Designing a nanobody against the Death on curing protein

The binder covers a mostly helical face of the Death on curing protein from Pirellulales, where a hydrophobic patch lies beside charged and polar side chains. All structures and binding outcomes here are computed, not measured.

Target sequence: MSLRHRLSSLAEQDVAQIVEYLAKANLDAALAFIDQLSERFRLLEAYPESGERYSDPQRGLRRTSLDNYVVIYQTLDDAILIVRVVHGARDLHELL

Starting nanobody: EVQLVESGGGLVQAGGSLRLSCAASGSNPSYDFRRWYRQAPGKQRELVASIFSGFINIYVDSVKGRFTISRDNAENTLYLQMNSLKPEDTAVYYCWDGDGDNGTRDYWGQGTQVTVSS

Modelled complex:
Amino acid sequence: MSLRHRLSSLAEQDVAQIVEYLAKANLDAALAFIDQLSERFRLLEAYPESGERYSDPQRGLRRTSLDNYVVIYQTLDDAILIVRVVHGARDLHELL
Amino acid sequence: EVQLVESGGGLVQAGGSLRLSCAASGSNPSYDFRRWYRQAPGKQRELVASIFSGFINIYVDSVKGRFTISRDNAENTLYLQMNSLKPEDTAVYYCWDGDGDNGTRDYWGQGTQVTVSS
């Protein structure tokens, strides 16, 4: 049985802000982002270890790139927890 | 395989309200990637509202503030609350599911008619 993903409260806010930003310029861009994000989450459910380990092993975090964004996630016993979705150049240590 | 059945359409006077329901059978994923579309006679089908992961909602500008998309995972049901209805909202409303088994296909309902009279 494959794991299912869940979003943290911060990841939900991250996605909502990205969607709002994109939708101001082009509704289709916001919808495309959601489609791509949904596909990436399904990939993580099937291949939880596909993302790169984060350098702080005590947190058990992984990251994967989606265009200019980075999805930060953690594999739990019962789920894939999406921790953050952030623009790729940011200092991930400060965000976590 | 997912099957979608819309209900709750009807005839209503301008300014009125309707609540559309979309019951899904088949798969029940942990997150819900659902949309409402509508198609007026002679026009292309257009997005009305999209919900992703329970909290990420997108609305077309013409319905913002009047329509609310929501879901009930226990009932596997998607809703569209439509308030302050206008004659321009007259259309066939379709439910859409984007969760497909591993994203391989979209699923559509058969549609429900909403008619708003002045």

Residues are numbered sequentially along each chain, not by an antibody scheme. Edits are always to the binder, and each candidate is compared with the baseline, the best design so far.

1. Does a candidate with I58V, G98F and N102T bind more tightly than the baseline? No, predicted binding is weaker. In the baseline, CDR2's I58 rests against target V19, L27 and L31, while in CDR3 the G98 backbone hydrogen-bonds to target R42 and N102 grazes it. The candidate cannot be placed reliably, so its contacts are unknown and no single edit can be blamed.

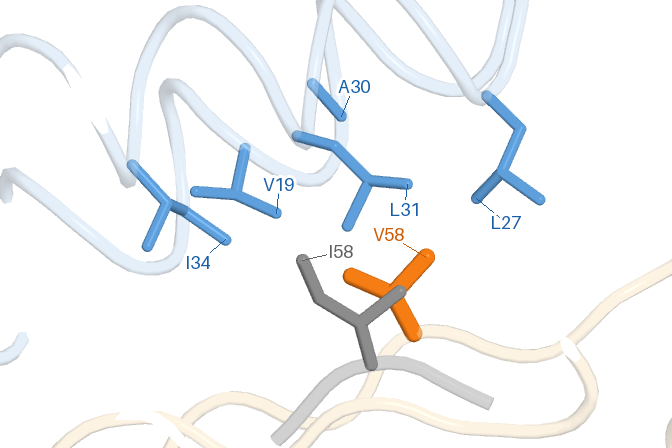
I58V near target V19, L27, A30, L31 and I34, with the old side chain gray, the new one orange and target residues blue. In every panel, a dashed line is a polar contact in that particular model; the description keeps to bonds found in a majority of the models.

2. Does I56L help or hurt? It helps in the prediction and joins the baseline. This CDR2 residue keeps target A16 and V19 and trades V15 for I34, while binder F55 picks up V15. Leucine branches farther from the backbone than isoleucine, which may fit this hydrophobic patch better.

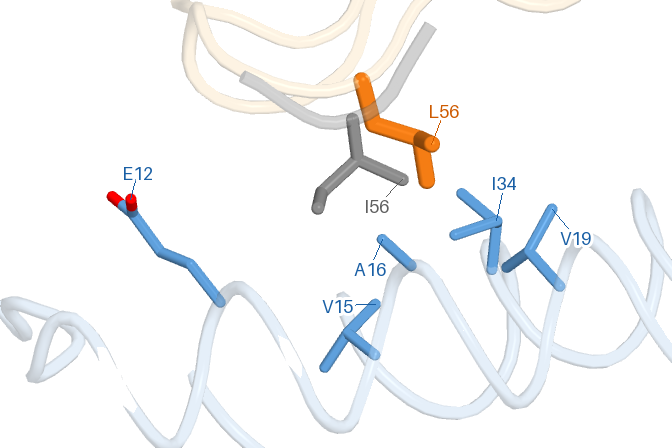
I56L with target E12, V15, A16, V19 and I34.

3. Is D32L a help, a hindrance or neither? A predicted hindrance. CDR1's D32 has no lasting contact with the target, whereas leucine reaches target H5 and S38. The added contacts do not explain the setback.

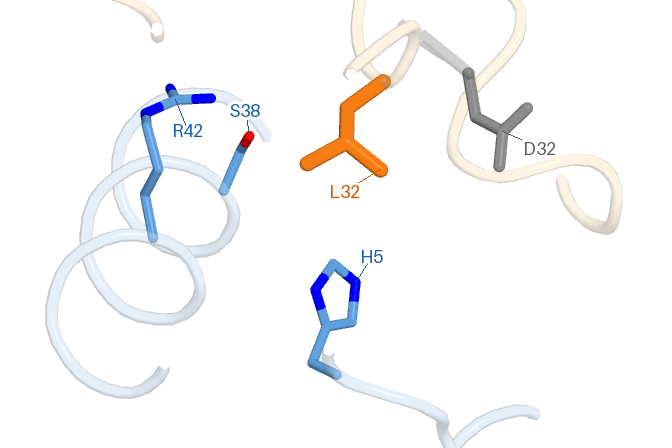
D32L with target H5, S38 and R42.

4. Gain, loss or no change from S53E? A computed gain, and the edit is kept. CDR2's S53 only brushes target L7, but glutamate lies against H5 and L7 and hydrogen-bonds to H5. Its length and polar tip probably suit this strand, outweighing binder L56's lost contact with target I34.

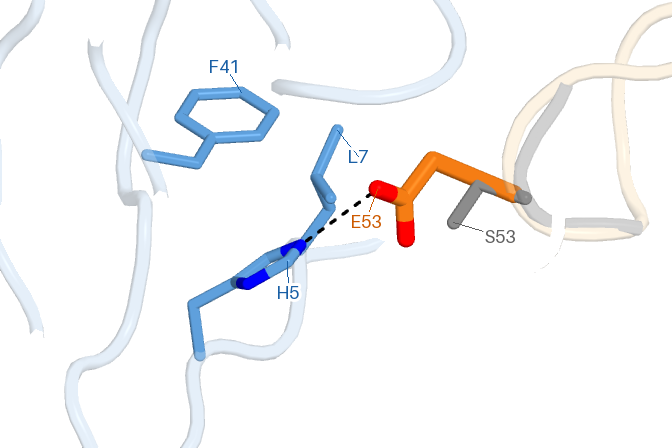
S53E with target H5, L7 and F41.

5. Might I58Y be expected to weaken binding? Yes, far poorer binding is expected. Isoleucine sits against target V19 and L31, while tyrosine meets L27 instead, and binder G98 loses its hydrogen bond to target R42. The ring may be too bulky here, shifting the whole binder.

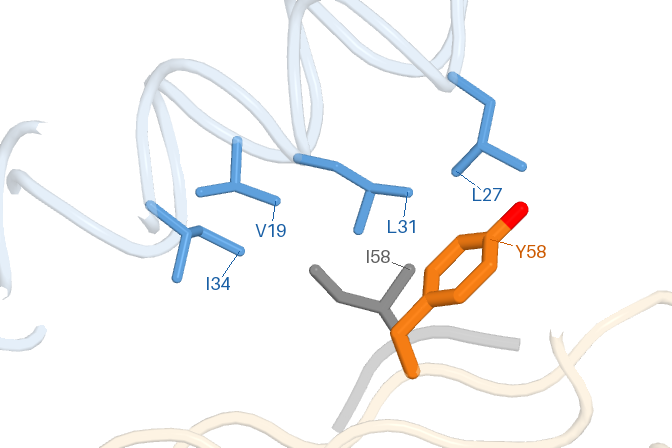
I58Y with target V19, L27, L31 and I34.

6. Will R35Y let the binder engage the target more strongly? No, less strongly, by prediction. CDR1's R35 leans on target L31 and forms a salt bridge with target D35; tyrosine offers just a hydrogen bond to D35. Binder F52 gains target V15, but G98's bond to target R42 goes. A neutral hydroxyl seems a poor substitute for the charge pair.

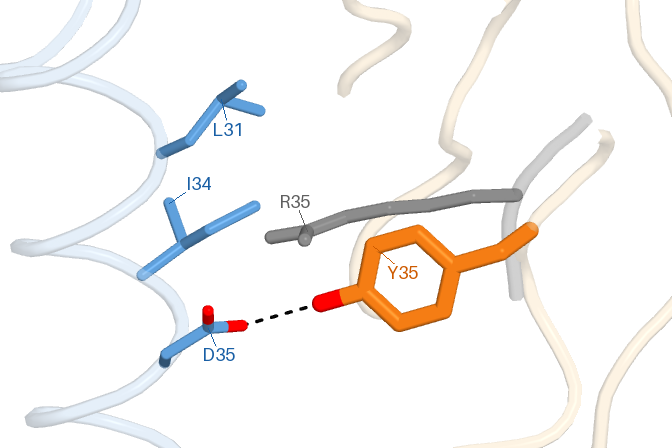
R35Y with target L31, I34 and D35.

7. Do S30T, D32L and F33V together give tighter binding? Yes, it is predicted to be tighter, and all three CDR1 edits enter the baseline. Positions 30 and 32 had no stable contacts; now T30 meets target R42, and L32 meets H5, S38 and R42. V33 keeps target I34 but gives up phenylalanine's contacts with D35 and S38. Binder R35 adds a hydrogen bond to the target L31 backbone and F52 gains target V15, while G98 loses its bond to R42. Since D32L hurt alone, the smaller V33 may make room for it, though no candidate tests that pair separately.

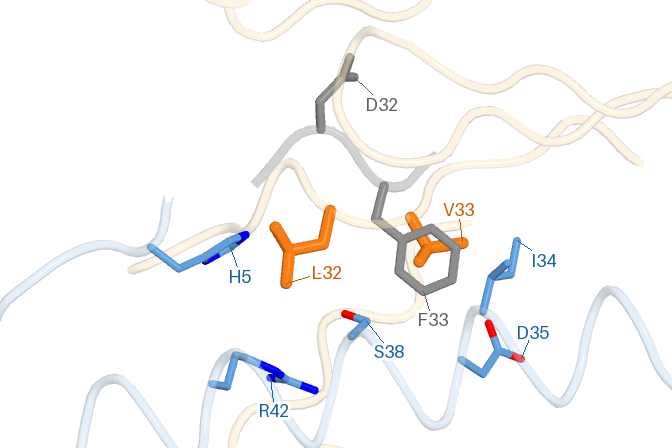
F33V and D32L with target H5, I34, D35, S38 and R42.

8. Does S50Y help or hurt? It hurts badly in the model. CDR2's S50 scarcely reaches target L31. Tyrosine contacts target I34 and hydrogen-bonds to D35, and binder I58 regains target L31, but binder L32 comes away from target H5, S38 and R42. The large ring plausibly wedges that side of the interface open.

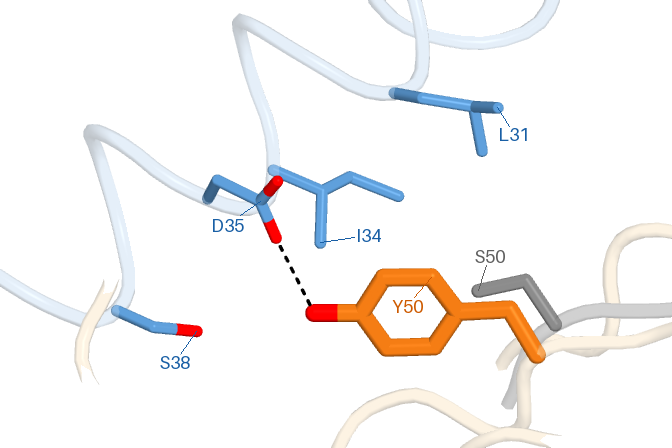
S50Y with target L31, I34, D35 and S38.

9. What is the verdict on R35Y, F52I and I58T? A severe predicted hindrance. In the baseline, R35 holds target L31 and D35, CDR2's F52 spans target V15, I34, L37, S38 and F41, and I58 touches target V19. The candidate has no trustworthy placement. Losing a charge, a ring and hydrophobic surface at once could account for this, but their shares cannot be separated.

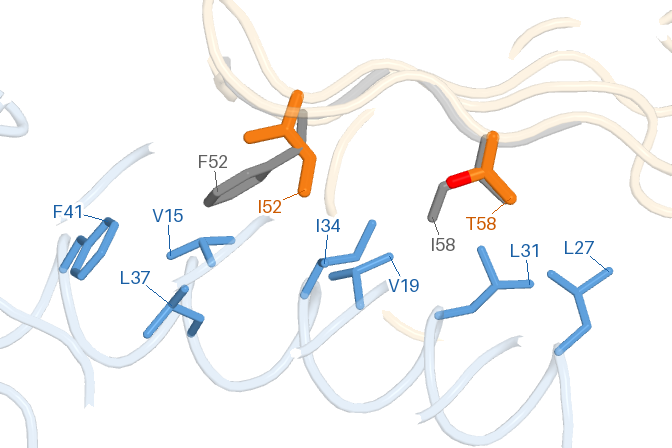
F52I and I58T, laid onto the earlier design's pose, with target V15, V19, L27, L31, I34, L37 and F41.

10. Does P29I bring a gain, a loss or no change? No real change is predicted, so the baseline stands. Neither side chain at this CDR1 position keeps contact with the target, so isoleucine presumably has nothing to grip.

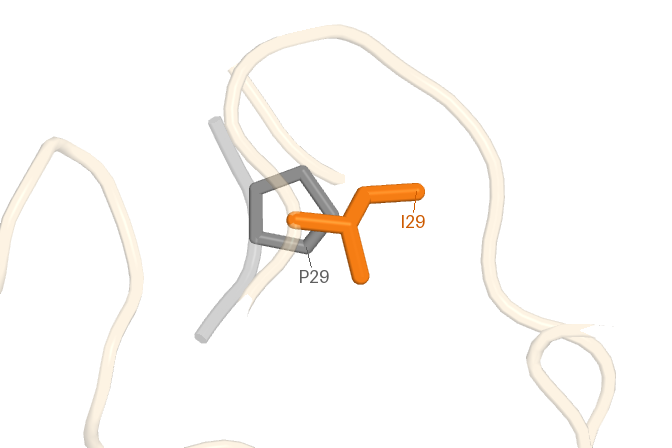
P29I, with no target residue close enough to draw.

11. Might the G98L candidate bind more poorly? No, binding is expected to be similar, and the edit is not kept. G98 now has no persistent contact; leucine touches target D35, and binder T30 gains a backbone hydrogen bond to target R42. A greasy side chain probably earns little beside a carboxylate.

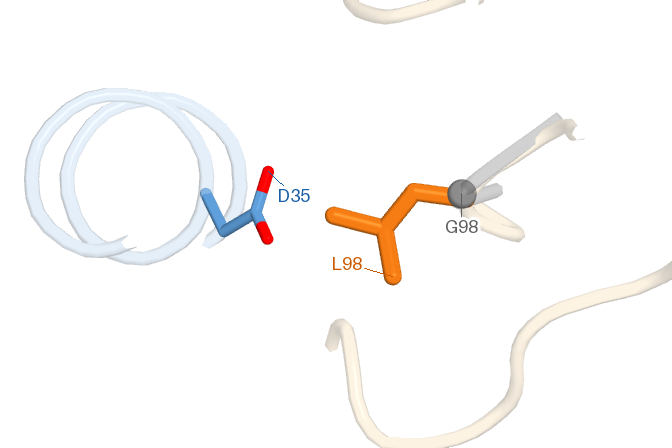
G98L with target D35.

12. Will N102L strengthen the hold on the target? No, the modelled hold is about the same, so N102 stays. Asparagine makes no dependable contact, while leucine lies against target R42, to which the binder T30 backbone again hydrogen-bonds. This charged edge may be too exposed to reward hydrophobic contact.

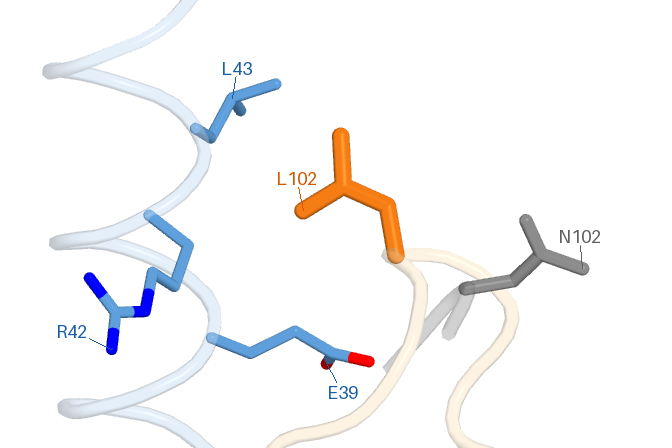
N102L with target E39, R42 and L43.

13. Does the T104G candidate bind more tightly? No, computed binding is essentially unchanged, and so is the baseline. CDR3's T104 stays clear of lasting contact and glycine merely skims target E39, suggesting that this side chain matters little.

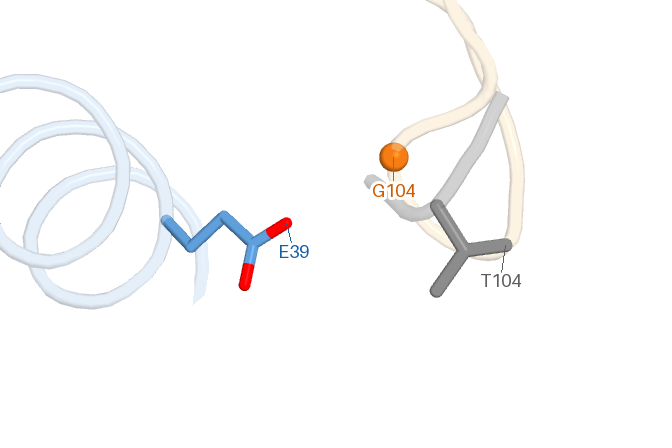
T104G with target E39.

14. Does F55L help or hurt? It is predicted to hurt. CDR2's F55 covers target L7, E12 and V15, but leucine retains only E12. It apparently lacks the reach and flat face of an aromatic ring.

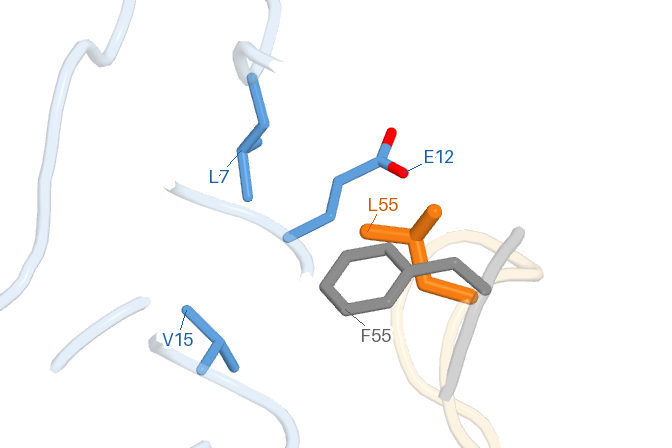
F55L with target L7, E12 and V15.

15. Is G100P a help or a hindrance? Neither, really, in the prediction, and it is left out. CDR3's G100 has no regular partner; proline meets target E39 and R42, and binder D101 also reaches R42. Extra contact along this polar edge again seems to count for little.

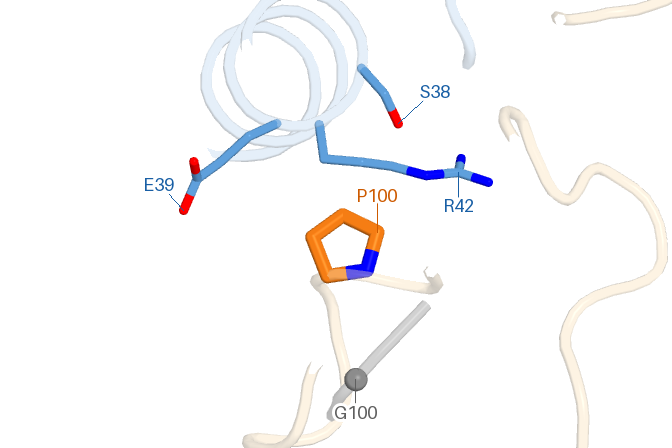
G100P, with the old binder laid onto the new pose, beside target S38, E39 and R42.

16. Gain, loss or no change from D99S? No appreciable computed change, so D99 remains. This CDR3 aspartate's salt bridge with target R42 gives way to a backbone hydrogen bond, and binder L32 loses touch with R42. The bridge looks dispensable, perhaps because water competes for it.

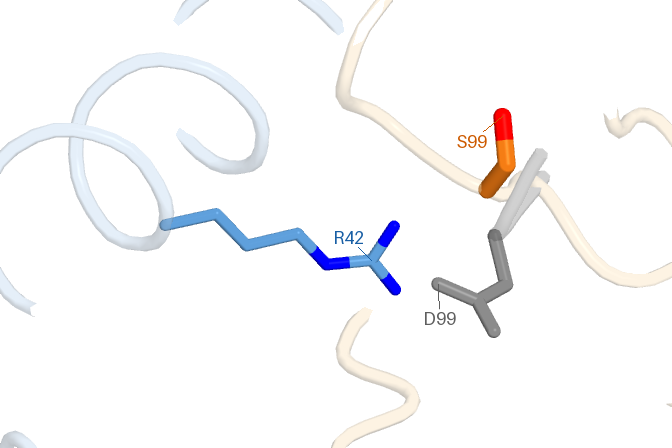
D99S with target R42.

17. Might F55Y be expected to weaken binding? No, it should be similar, and F55 is retained. Tyrosine keeps target E12 and hydrogen-bonds to its backbone, but leaves L7 and V15. Binder L56 takes up target V15, and the T30 backbone bonds to target R42. These additions may offset the lost packing.

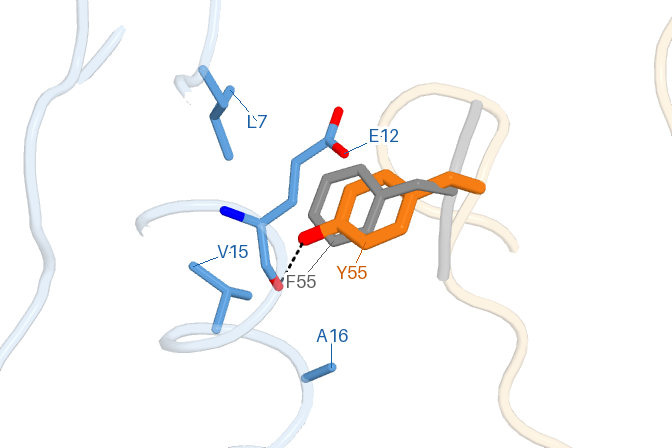
F55Y with target L7, E12, V15 and A16.

18. Will L56I, W96H and G98Y let the binder engage more strongly? No, weaker engagement is predicted. I56 adds target V15 to A16 and V19, and binder I58 regains target L31. In CDR3, H96 loses tryptophan's faint touch on target D35, while Y98, unlike glycine, contacts D35 and hydrogen-bonds to E39. Undoing the helpful I56L may contribute, but the contacts do not settle the cause.

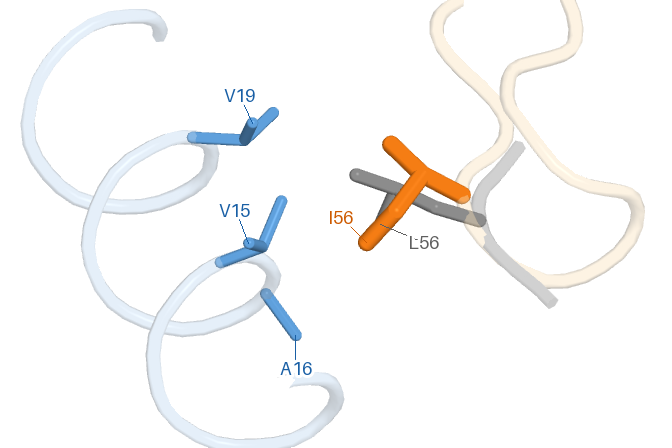
L56I with target V15, A16 and V19.

The best design is candidate 7, carrying S30T, D32L, F33V, S53E and I56L. It is predicted to bind far better than the start, with a confidently modelled interface.

Final nanobody: EVQLVESGGGLVQAGGSLRLSCAASGSNPTYLVRRWYRQAPGKQRELVASIFEGFLNIYVDSVKGRFTISRDNAENTLYLQMNSLKPEDTAVYYCWDGDGDNGTRDYWGQGTQVTVSS

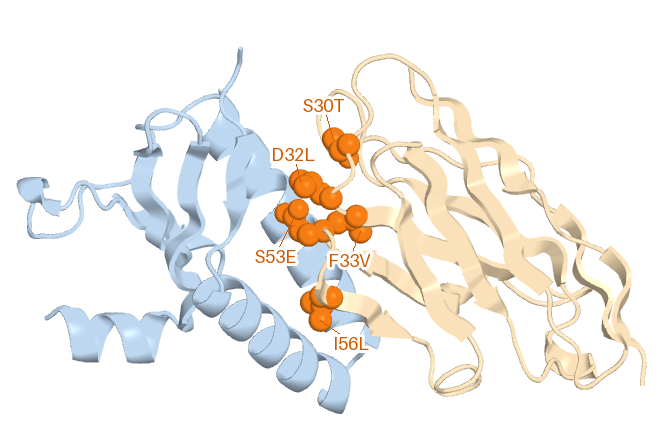
The final complex, with the target pale blue, the binder pale orange and side chains that differ from the start as orange spheres.

What does this target want? The predictions favor hydrophobic side chains over its helical patch: binder F52 at the center, leucine at 56 against target A16 and V19, isoleucine at 58 beside target V19, and framework L47 against target L27 and L31. Binder position 55 does best with an aromatic ring near target E12. Around this core, they favor arginine at 35 to pair with target D35, glutamate at 53 to reach target H5, and T30, L32 and V33 as a set.

The predictions argue against tyrosine at binder positions 35, 50 or 58, leucine at 55, and D32L alone. Added CDR3 contacts with target D35, E39 and R42 bring no predicted benefit, so a close fit over the core appears to matter more than extra contacts at the edge.